The centre of this site was an isoleucine on a β-strand, with an arginine close by on either side. It belonged to the target, a bacterial DUF5615 domain-containing protein, and the binder was a nanobody of 125 residues. Nothing was measured in a laboratory: both the structures and the verdict on each swap were computed.

Target sequence: MRFKVDENLPSELVGDLHAVGHQAETVLEEGLVGSPDPTILERVKREGRILLTMDRGIADVRAYPPEHYPGIVLFRPRTSGRGTVLAFIRHHLPAVLQTDLAGHLLVISERSIRIR

Starting nanobody: QVQLVESGGGSVQAGGSLRLSCAASGKTSSINTVGWFRQAPGKEREGVAALNTKFGFTYYADSVKGRFTVSLDNAKNTVYLQMNSLKPEDTALYYCAATTNNVIVDLDDDAYNYWGQGTQVTVSA

Predicted complex (target, then binder):
């Protein structure tokens, strides 16, 4: 799988994904820092990359129909501390890697995993 | 309509195993997710495990992770809960539930609109 790690996520996730045999890049590596949501979504669509993010604006299926993208994963942890966010995402990474994400939005919280 | 029938409950000693079954009938093609819930006397009902019937995706409560496994037999329209390394605190009335909503997995009971009658699991010390 090929991933784009959004700027609000811990950059350690790039190494985590590489360690299990997947490709990943951050927004910083692509020069996309500060880009509006539509620009980031158009870039991942062109690149064929699954977007990992905490930006709830991307979860608006009316504005960004998931069927047009290679996959979007929205993480909704209870806290925003960097270490706790990293631990939350690492705990759920197996679920991300086992799901067929093409054309779907995966929303991951403490109590539910929803696909749209 | 969807109908759910649980079976496989019973009594077992701590450390033992049981397998629960949830047989679905009716408009089963509309089911997106099946969940297992449990309620011990004097406690609130809690989500135990959930399985997406289309993608095979699963989620478990922390209290059962590594001990319980949920699975699907499509040919029989039946979802199983394999319960290993059972503890006295697993004693409860176990319910199967299903939802037709856009849910992959959910441990909150308000996500589910079809419910079975429940099957008792008793784990003695």
């Amino acid at each position: 799988m090929r991933f784009k790690v959004d700027e609000n996520l811990p950059s350690e996730l790039v190494g985590d994904l590489h360690a299990v045999g997947h490709q990943a890049e951050t927004v910083l590596e692509e020069g996309l820092v500060g880009s509006p949501d539509p620009t980031i979504l158009e870039r991942v669509k062109r690149e064929g990359r699954i977007l990992l993010t905490m930006d709830r604006g991307i979860a608006d299926v009316r504005a960004y129909p998931p069927e047009h993208y290679p996959g979007i994963v929205l993480f909704r942890p209870r806290t925003s501390g960097r270490g706790t966010v990293l631990a939350f995402i690492r705990h759920h990474l197996p679920a991300v890697l086992q799901t067929d994400l093409a054309g779907h939005l995966l929303v991951i919280s403490e109590r539910s995993i929803r696909i749209r | 309509q969807v109908q759910l029938v649980e079976s496989g409950g019973g009594s077992v000693q701590a450390g033992g195993s049981l397998r629960l079954s949830c047989a679905a009938s009716g408009k089963t093609s509309s089911i997106n997710t099946v969940g297992w819930f449990r309620q011990a006397p004097g406690k609130e009902r809690e989500g135990v495990a959930a399985l997406n019937t289309k993608f095979g995706f699963t989620y478990y409560a922390d209290s059962v992770k590594g001990r319980f496994t949920v699975s699907l037999d499509n040919a029989k329209n039946t979802v199983y809960l394999q319960m290993n390394s059972l503890k006295p605190e697993d004693t409860a009335l176990y319910y199967c539930a299903a939802t037709t909503n856009n849910v992959i997995v959910d441990l909150d009971d308000d996500a589910y609109n079809y419910w079975g009658q429940g099957t008792q699991v008793t784990v003695s010390a």

Numbering ran sequentially along each chain, without an antibody scheme. In the starting model, the nanobody's CDR3 lay along the target's strand. Binder Ile104 and Val105 made backbone hydrogen bonds with that central Ile113, and Leu107 did so with target Arg111. Binder Asp106 and Asp108 formed salt bridges with target Arg114 and Arg111, respectively. From CDR2, Phe55 rested on target Ile115, Phe57 on Ala95 in a helix, and Tyr59 reached between target His92 and the strand. Each design was built on the best one so far, the incumbent, and compared with it.

## Design 1: Positions 57, 59 and 102

With Phe57Tyr, Tyr59Asp and Asn102Asp, the modelled complex seemed more loosely bound. Binder Tyr59 had hydrogen-bonded to target His92 and the Glu110 backbone, Phe57 had covered Ala95, and Asn102 in CDR3 had only grazed Ile115. The variant could not be placed reliably. A carboxylate near target Glu110 may have been unwelcome, but no swap was tested alone.

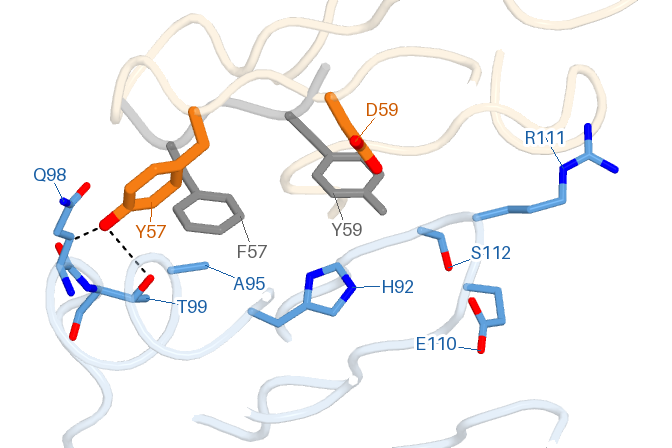
Phe57Tyr and Tyr59Asp near target His92, Ala95 and Glu110, with old side chains gray, new ones orange and target residues blue. In every panel, a dashed line is a polar contact in that particular model; the text counts only contacts that most of the models share.

## Design 2: Position 55

Predicted binding of the target improved after Phe55Leu. The CDR2 ring had leaned on target Ile115, whereas the smaller leucine kept no lasting contact with the target, so the contacts did not explain the gain. Leu55 was carried forward.

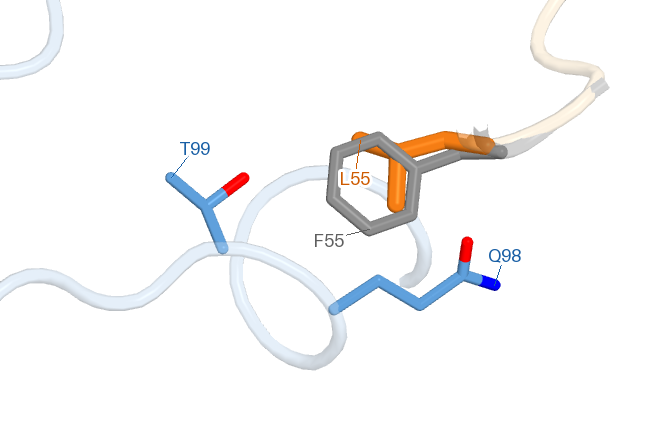
Phe55Leu near target Gln98 and Thr99, with the old binder laid onto the new pose.

## Design 3: Position 105

Applied to the incumbent, Val105Glu was predicted to disfavor binding strongly. Binder Val105 had paired its backbone with target Ile113 and packed against it. The variant gave no dependable pose. Glutamate is charged and less suited to strands than valine, which may have mattered in these surroundings.

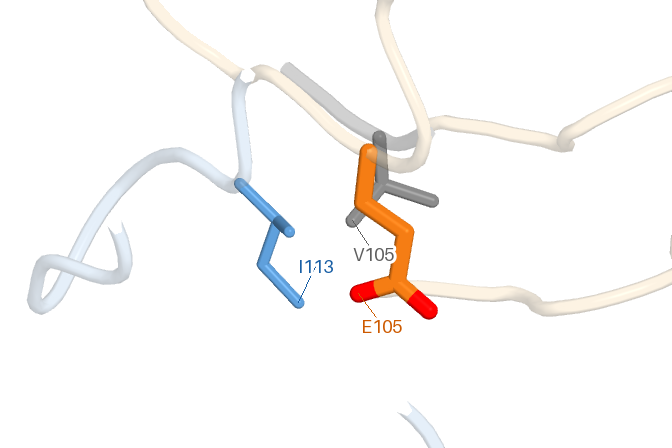
Val105Glu beside target Ile113.

## Design 4: Positions 59, 105 and 106

In silico, Tyr59Ser, Val105Lys and Asp106Leu lowered the expected affinity sharply. Together they removed the ring lying over target Glu110 to Ser112, put a charge beside Ile113, and took away an acidic partner of Arg114. No trustworthy pose emerged, and the blame could not be divided.

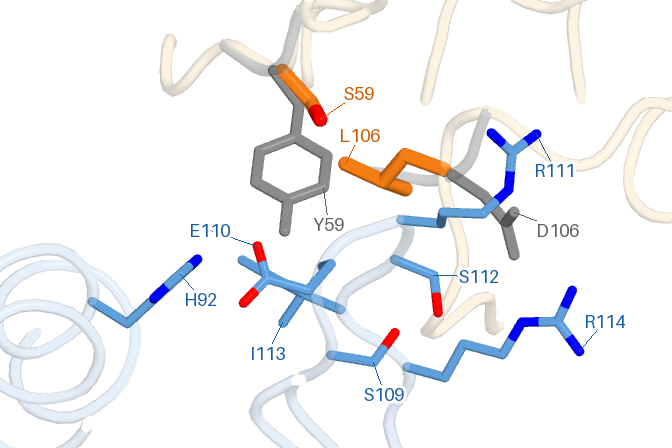
Tyr59Ser and Asp106Leu near target His92, Ser112 and Arg114, with the variant laid onto the earlier design's pose.

## Design 5: Position 104

Relative to the incumbent, Ile104Leu did not appreciably alter the predicted association. Leucine kept both the backbone pairing and the packing with target Ile113, although binder Tyr59 lost touch with target His92 and Ser112. Either hydrophobic isomer apparently served here, and the incumbent kept Ile104.

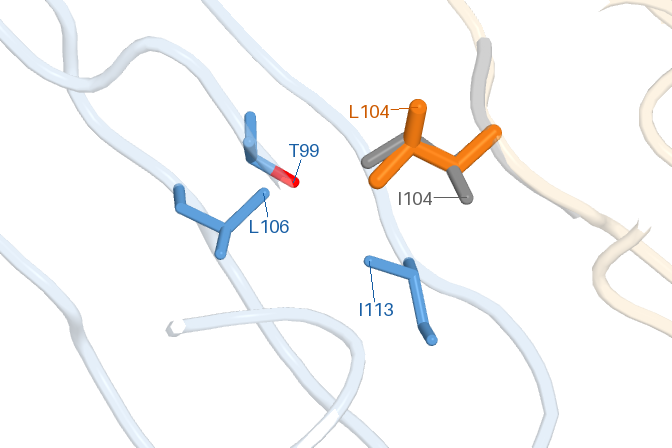
Ile104Leu among target Thr99, Leu106 and Ile113.

## Design 6: Positions 105 and 106

With Val105Glu and Asp106Ser, the computed complex seemed far more loosely bound. The valine on target Ile113 and the aspartate bridging to Arg114 were both gone, and the variant's placement was uncertain. Val105Glu had already done similar harm alone, so this said little about the serine.

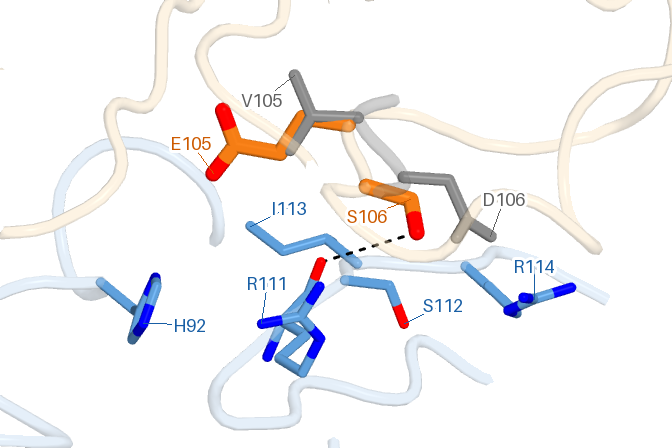
Asp106Ser and Val105Glu along target Arg111 to Arg114.

## Design 7: Positions 106, 110 and 111

Modelled binding deteriorated after Asp106Thr, Asp110Phe and Ala111Ile. In the incumbent, both of these CDR3 aspartates formed salt bridges with target Arg114, which binder Ala111 merely brushed. The variant had no reliable pose. Stripping the negative charge from around the arginine was a plausible cause.

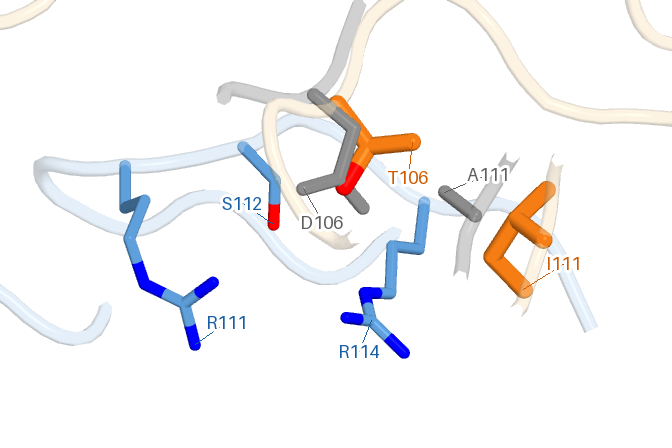
Asp106Thr and Ala111Ile near target Arg111, Ser112 and Arg114.

## Design 8: Positions 106 and 108

Applied to the incumbent, Asp106Ser and Asp108Glu greatly favored predicted binding. Binder Ser106 gave up the salt bridge to target Arg114, but stayed against Ser112 and now hydrogen-bonded to it. The longer Glu108 took over Arg114, where Asp108 had paired with Arg111. Binder Tyr59 also gained packing on target Ile113. The swaps looked complementary, one supplying a small hydroxyl and the other preserving the charge pairing. Both were carried forward.

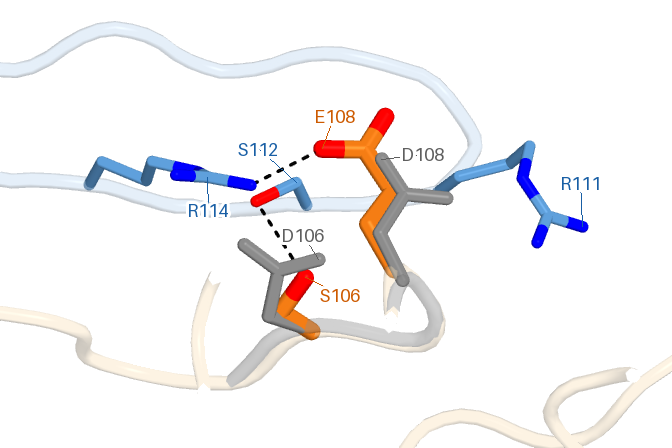
Asp106Ser and Asp108Glu facing target Arg111, Ser112 and Arg114.

## Design 9: Positions 108 and 110

In silico, Glu108Tyr and Asp110Glu cut the expected affinity steeply. Both original acids had been paired with target Arg114. Tyr108 lay instead on target Arg111 and Ser112, the binder's new Glu110 found no stable partner on the target, and binder Leu107 lost a hydrogen bond to Arg111. Aromatic packing seemed a poor substitute for the salt bridges, and keeping the charge at 110 did not keep its contact.

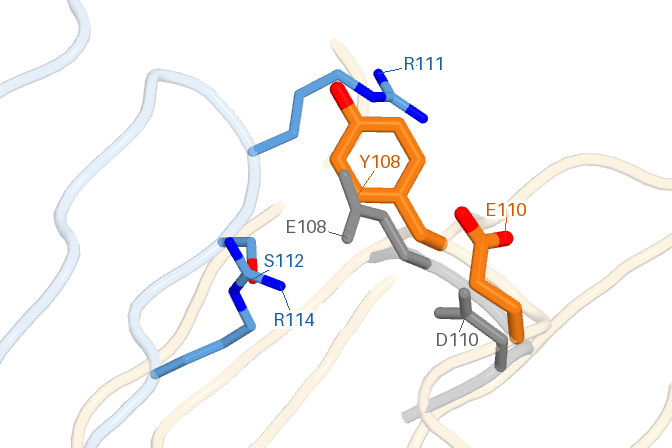
Glu108Tyr and Asp110Glu near target Arg111, Ser112 and Arg114.

## Design 10: Positions 59, 105 and 111

Relative to the incumbent, Tyr59Asn, Val105Tyr and Ala111Trp greatly weakened the modelled association. Binder Asn59 traded the ring's broad contacts for a hydrogen bond to target His91, while Tyr105 kept its hold on Ile113 and reached His92. Trp111 packed on target Arg114, which lost its salt bridges with binder Glu108 and Asp110. The bulky indole may have displaced those acids, though it was not tested alone.

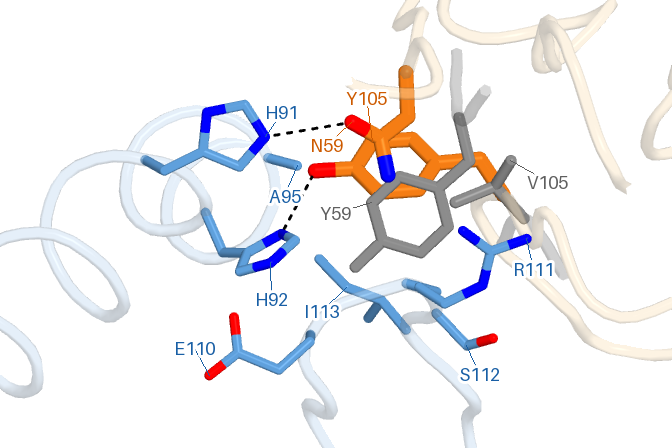
Tyr59Asn and Val105Tyr near target His91, His92 and Ile113.

## Design 11: Position 105

With Val105Glu, now alongside Ser106 and Glu108, the predicted complex seemed much more loosely bound. Valine had still been paired with and packed on target Ile113, and the glutamate variant again could not be positioned with confidence. The revised CDR3 did not make the swap tolerable.

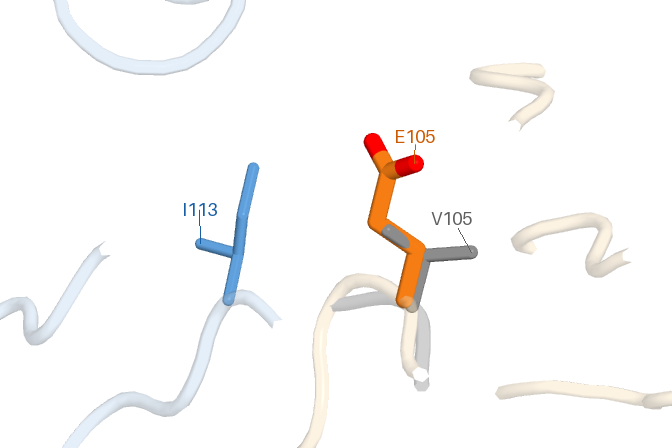
Val105Glu next to target Ile113.

## Design 12: Positions 34, 59 and 105

Computed binding improved after Val34Met, Tyr59Asn and Val105Glu. Binder Glu105 kept valine's backbone pairing and packing with target Ile113. Asn59 hydrogen-bonded to the backbone of target Glu110, giving up the tyrosine's spread from His92 to Ile113. Residue 34, in CDR1, had no persistent target contact before or after. Binder Val103 also gained packing on target Arg114, and Glu108 on Ser112.

Every earlier Glu105 design had retained Tyr59, which itself lay against the target's strand. Shrinking that ring may have made room for the glutamate, although an indirect effect of Met34 could not be excluded. All three swaps were carried forward.

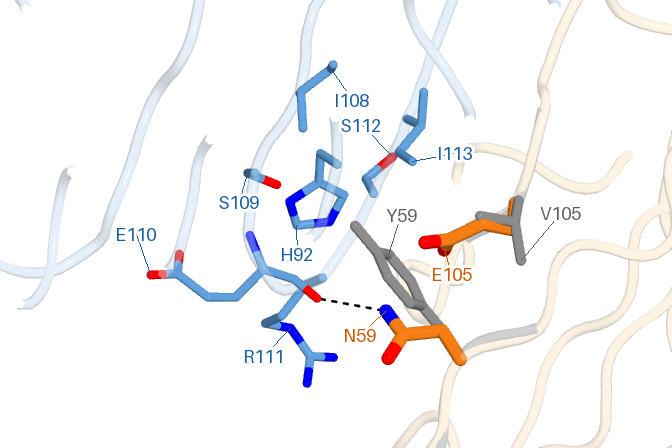
Tyr59Asn and Val105Glu near target His92, Glu110 and Ile113.

## Design 13: Positions 57 and 102

Applied to the incumbent, Phe57Leu and Asn102Gly disfavored binding in the prediction. Binder Phe57 had covered target Pro94, Ala95 and Gln98, whereas leucine reached only Ala95. Gly102 kept asparagine's backbone pairing with target Ile115 but not its packing, and binder Val103 came away from Arg114. Both swaps shed contact surface, so either could have contributed.

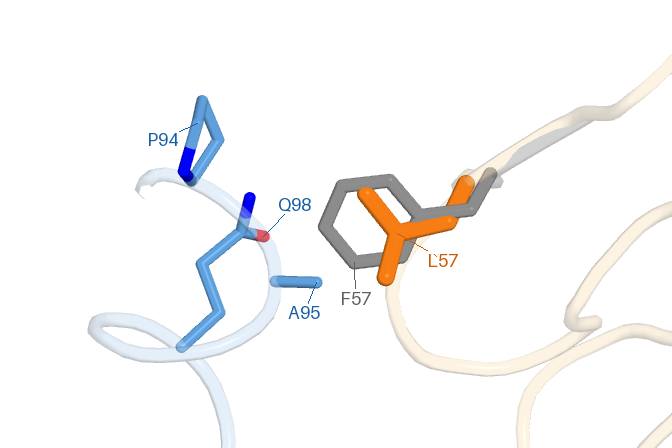
Phe57Leu against target Pro94, Ala95 and Gln98.

## Design 14: Positions 59, 102 and 105

In silico, Asn59Gln, Asn102Val and Glu105Tyr reduced the expected affinity substantially. Binder Gln59 kept the bond to target Glu110 and added packing on Arg111, and Val102 held Ile115 as before. Tyr105 stayed on Ile113 while gaining His92, and binder Glu108 shifted its packing from Ser112 to Arg111. These contacts did not account for the drop, although Tyr105 had also featured in design 10.

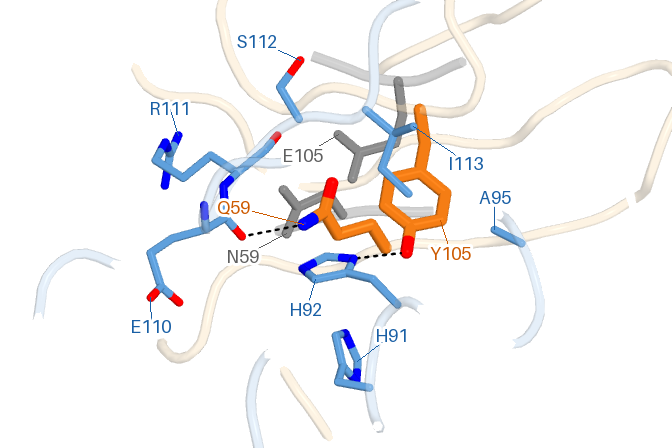
Glu105Tyr and Asn59Gln near target His92, Glu110, Arg111 and Ile113.

## Design 15: Position 53

Relative to the incumbent, Thr53Arg left the predicted association about the same. Neither side chain at this CDR2 position engaged the target consistently, which probably explained why so large a chemical change passed unnoticed. Thr53 stayed.

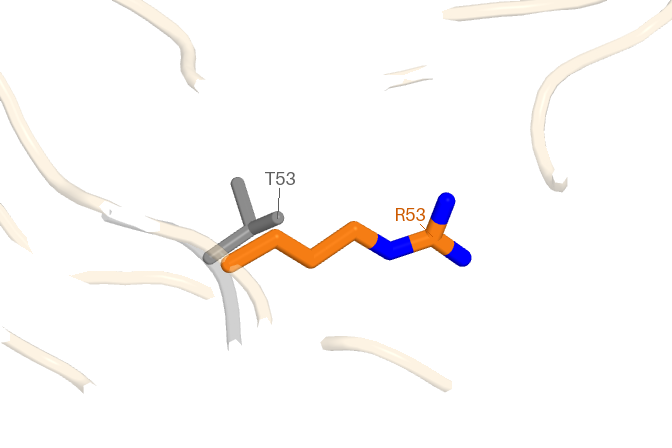
Thr53Arg, with no target residue close enough to be drawn.

## Design 16: Positions 57, 107 and 111

With Phe57Ala, Leu107Ser and Ala111Leu, the modelled complex seemed far more loosely bound, and its pose was unreliable. Alanine at 57 was too short to replace the ring on the target's helix. Binder Leu107 had bonded to target Arg111 through its backbone, so its side chain may have mattered for loop shape. Leu111 added bulk near target Arg114.

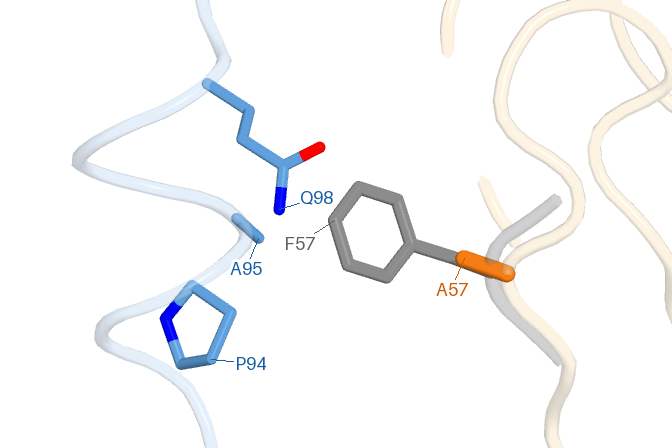
Phe57Ala near target Pro94, Ala95 and Gln98, with the variant laid onto the earlier design's pose.

## Design 17: Positions 59, 105 and 108

Predicted binding deteriorated greatly after Asn59Tyr, Glu105Val and Glu108Asp, which all restored starting residues. Binder Tyr59 regained target His92 and the strand, and Val105 held Ile113. Asp108 bridged to both target Arg111 and Arg114, but no longer packed on Ser112, and binder Val103 left Arg114. More salt bridges thus did not guarantee a better prediction. Since Tyr59 and Val105 had served well in design 8, the shorter acid was a reasonable suspect.

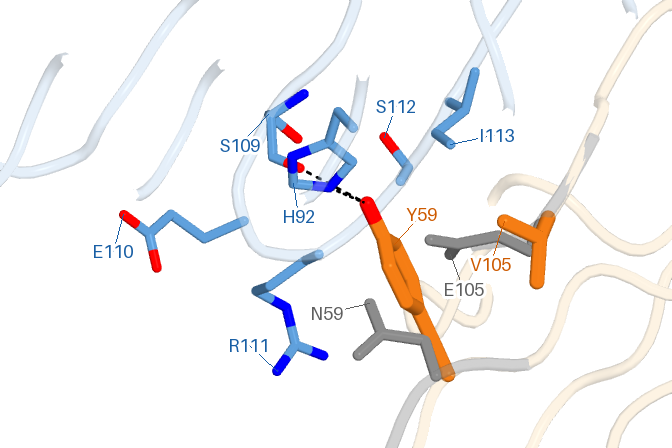
Asn59Tyr and Glu105Val near target His92, Glu110 and Ile113.

## Design 18: Positions 107 and 111

Applied to the incumbent, Leu107Gly and Ala111Gly heavily disfavored computed binding. Binder Leu107 had anchored CDR3 to target Arg111, while Ala111 had scarcely met Arg114. No convincing pose remained. Glycine can make the same backbone bonds, so added flexibility or lost support within the loop was the likelier explanation.

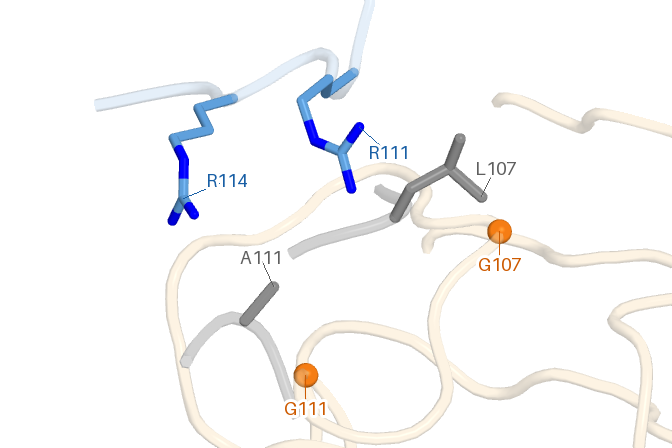
Leu107Gly and Ala111Gly near target Arg111 and Arg114.

## The resulting nanobody

Design 12 was the best overall, carrying Val34Met, Phe55Leu, Tyr59Asn, Val105Glu, Asp106Ser and Asp108Glu. Its interface was modelled with confidence, and its predicted binding far exceeded that of the starting nanobody.

Final sequence: QVQLVESGGGSVQAGGSLRLSCAASGKTSSINTMGWFRQAPGKEREGVAALNTKLGFTNYADSVKGRFTVSLDNAKNTVYLQMNSLKPEDTALYYCAATTNNVIESLEDDAYNYWGQGTQVTVSA

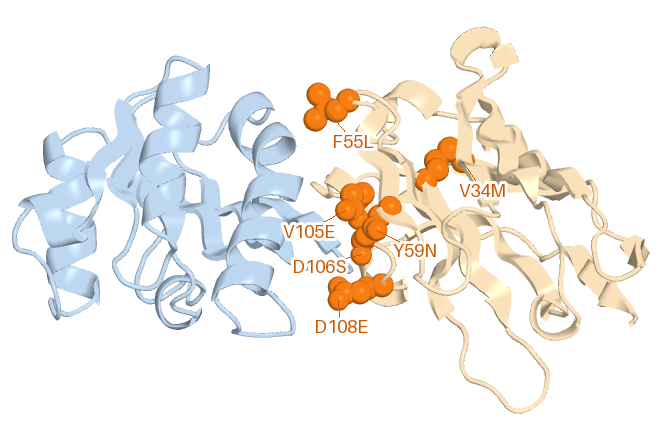
The whole final complex, with the target pale blue, the binder pale orange and side chains that differ from the start as orange spheres.

The predictions favored a CDR3 that paired its backbone with the target's strand: binder position 102 with Ile115, 104 and 105 with Ile113, and 107 with Arg111. Among binder side chains, they favored isoleucine or leucine at 104, serine at 106 against target Ser112, and Glu108 with Asp110 around target Arg114. In CDR2, they preferred leucine to phenylalanine at 55, and retained Phe57 over the target's helix. Binder Glu105 was favored only together with Asn59 and Met34.

The predictions argued against Glu105 alongside Tyr59, and against leaving target Arg114 without acidic partners. Designs with tyrosine at binder position 105, a smaller residue at 57 or 107, or a replacement for Ala111 also fared worse, although those swaps always came with others.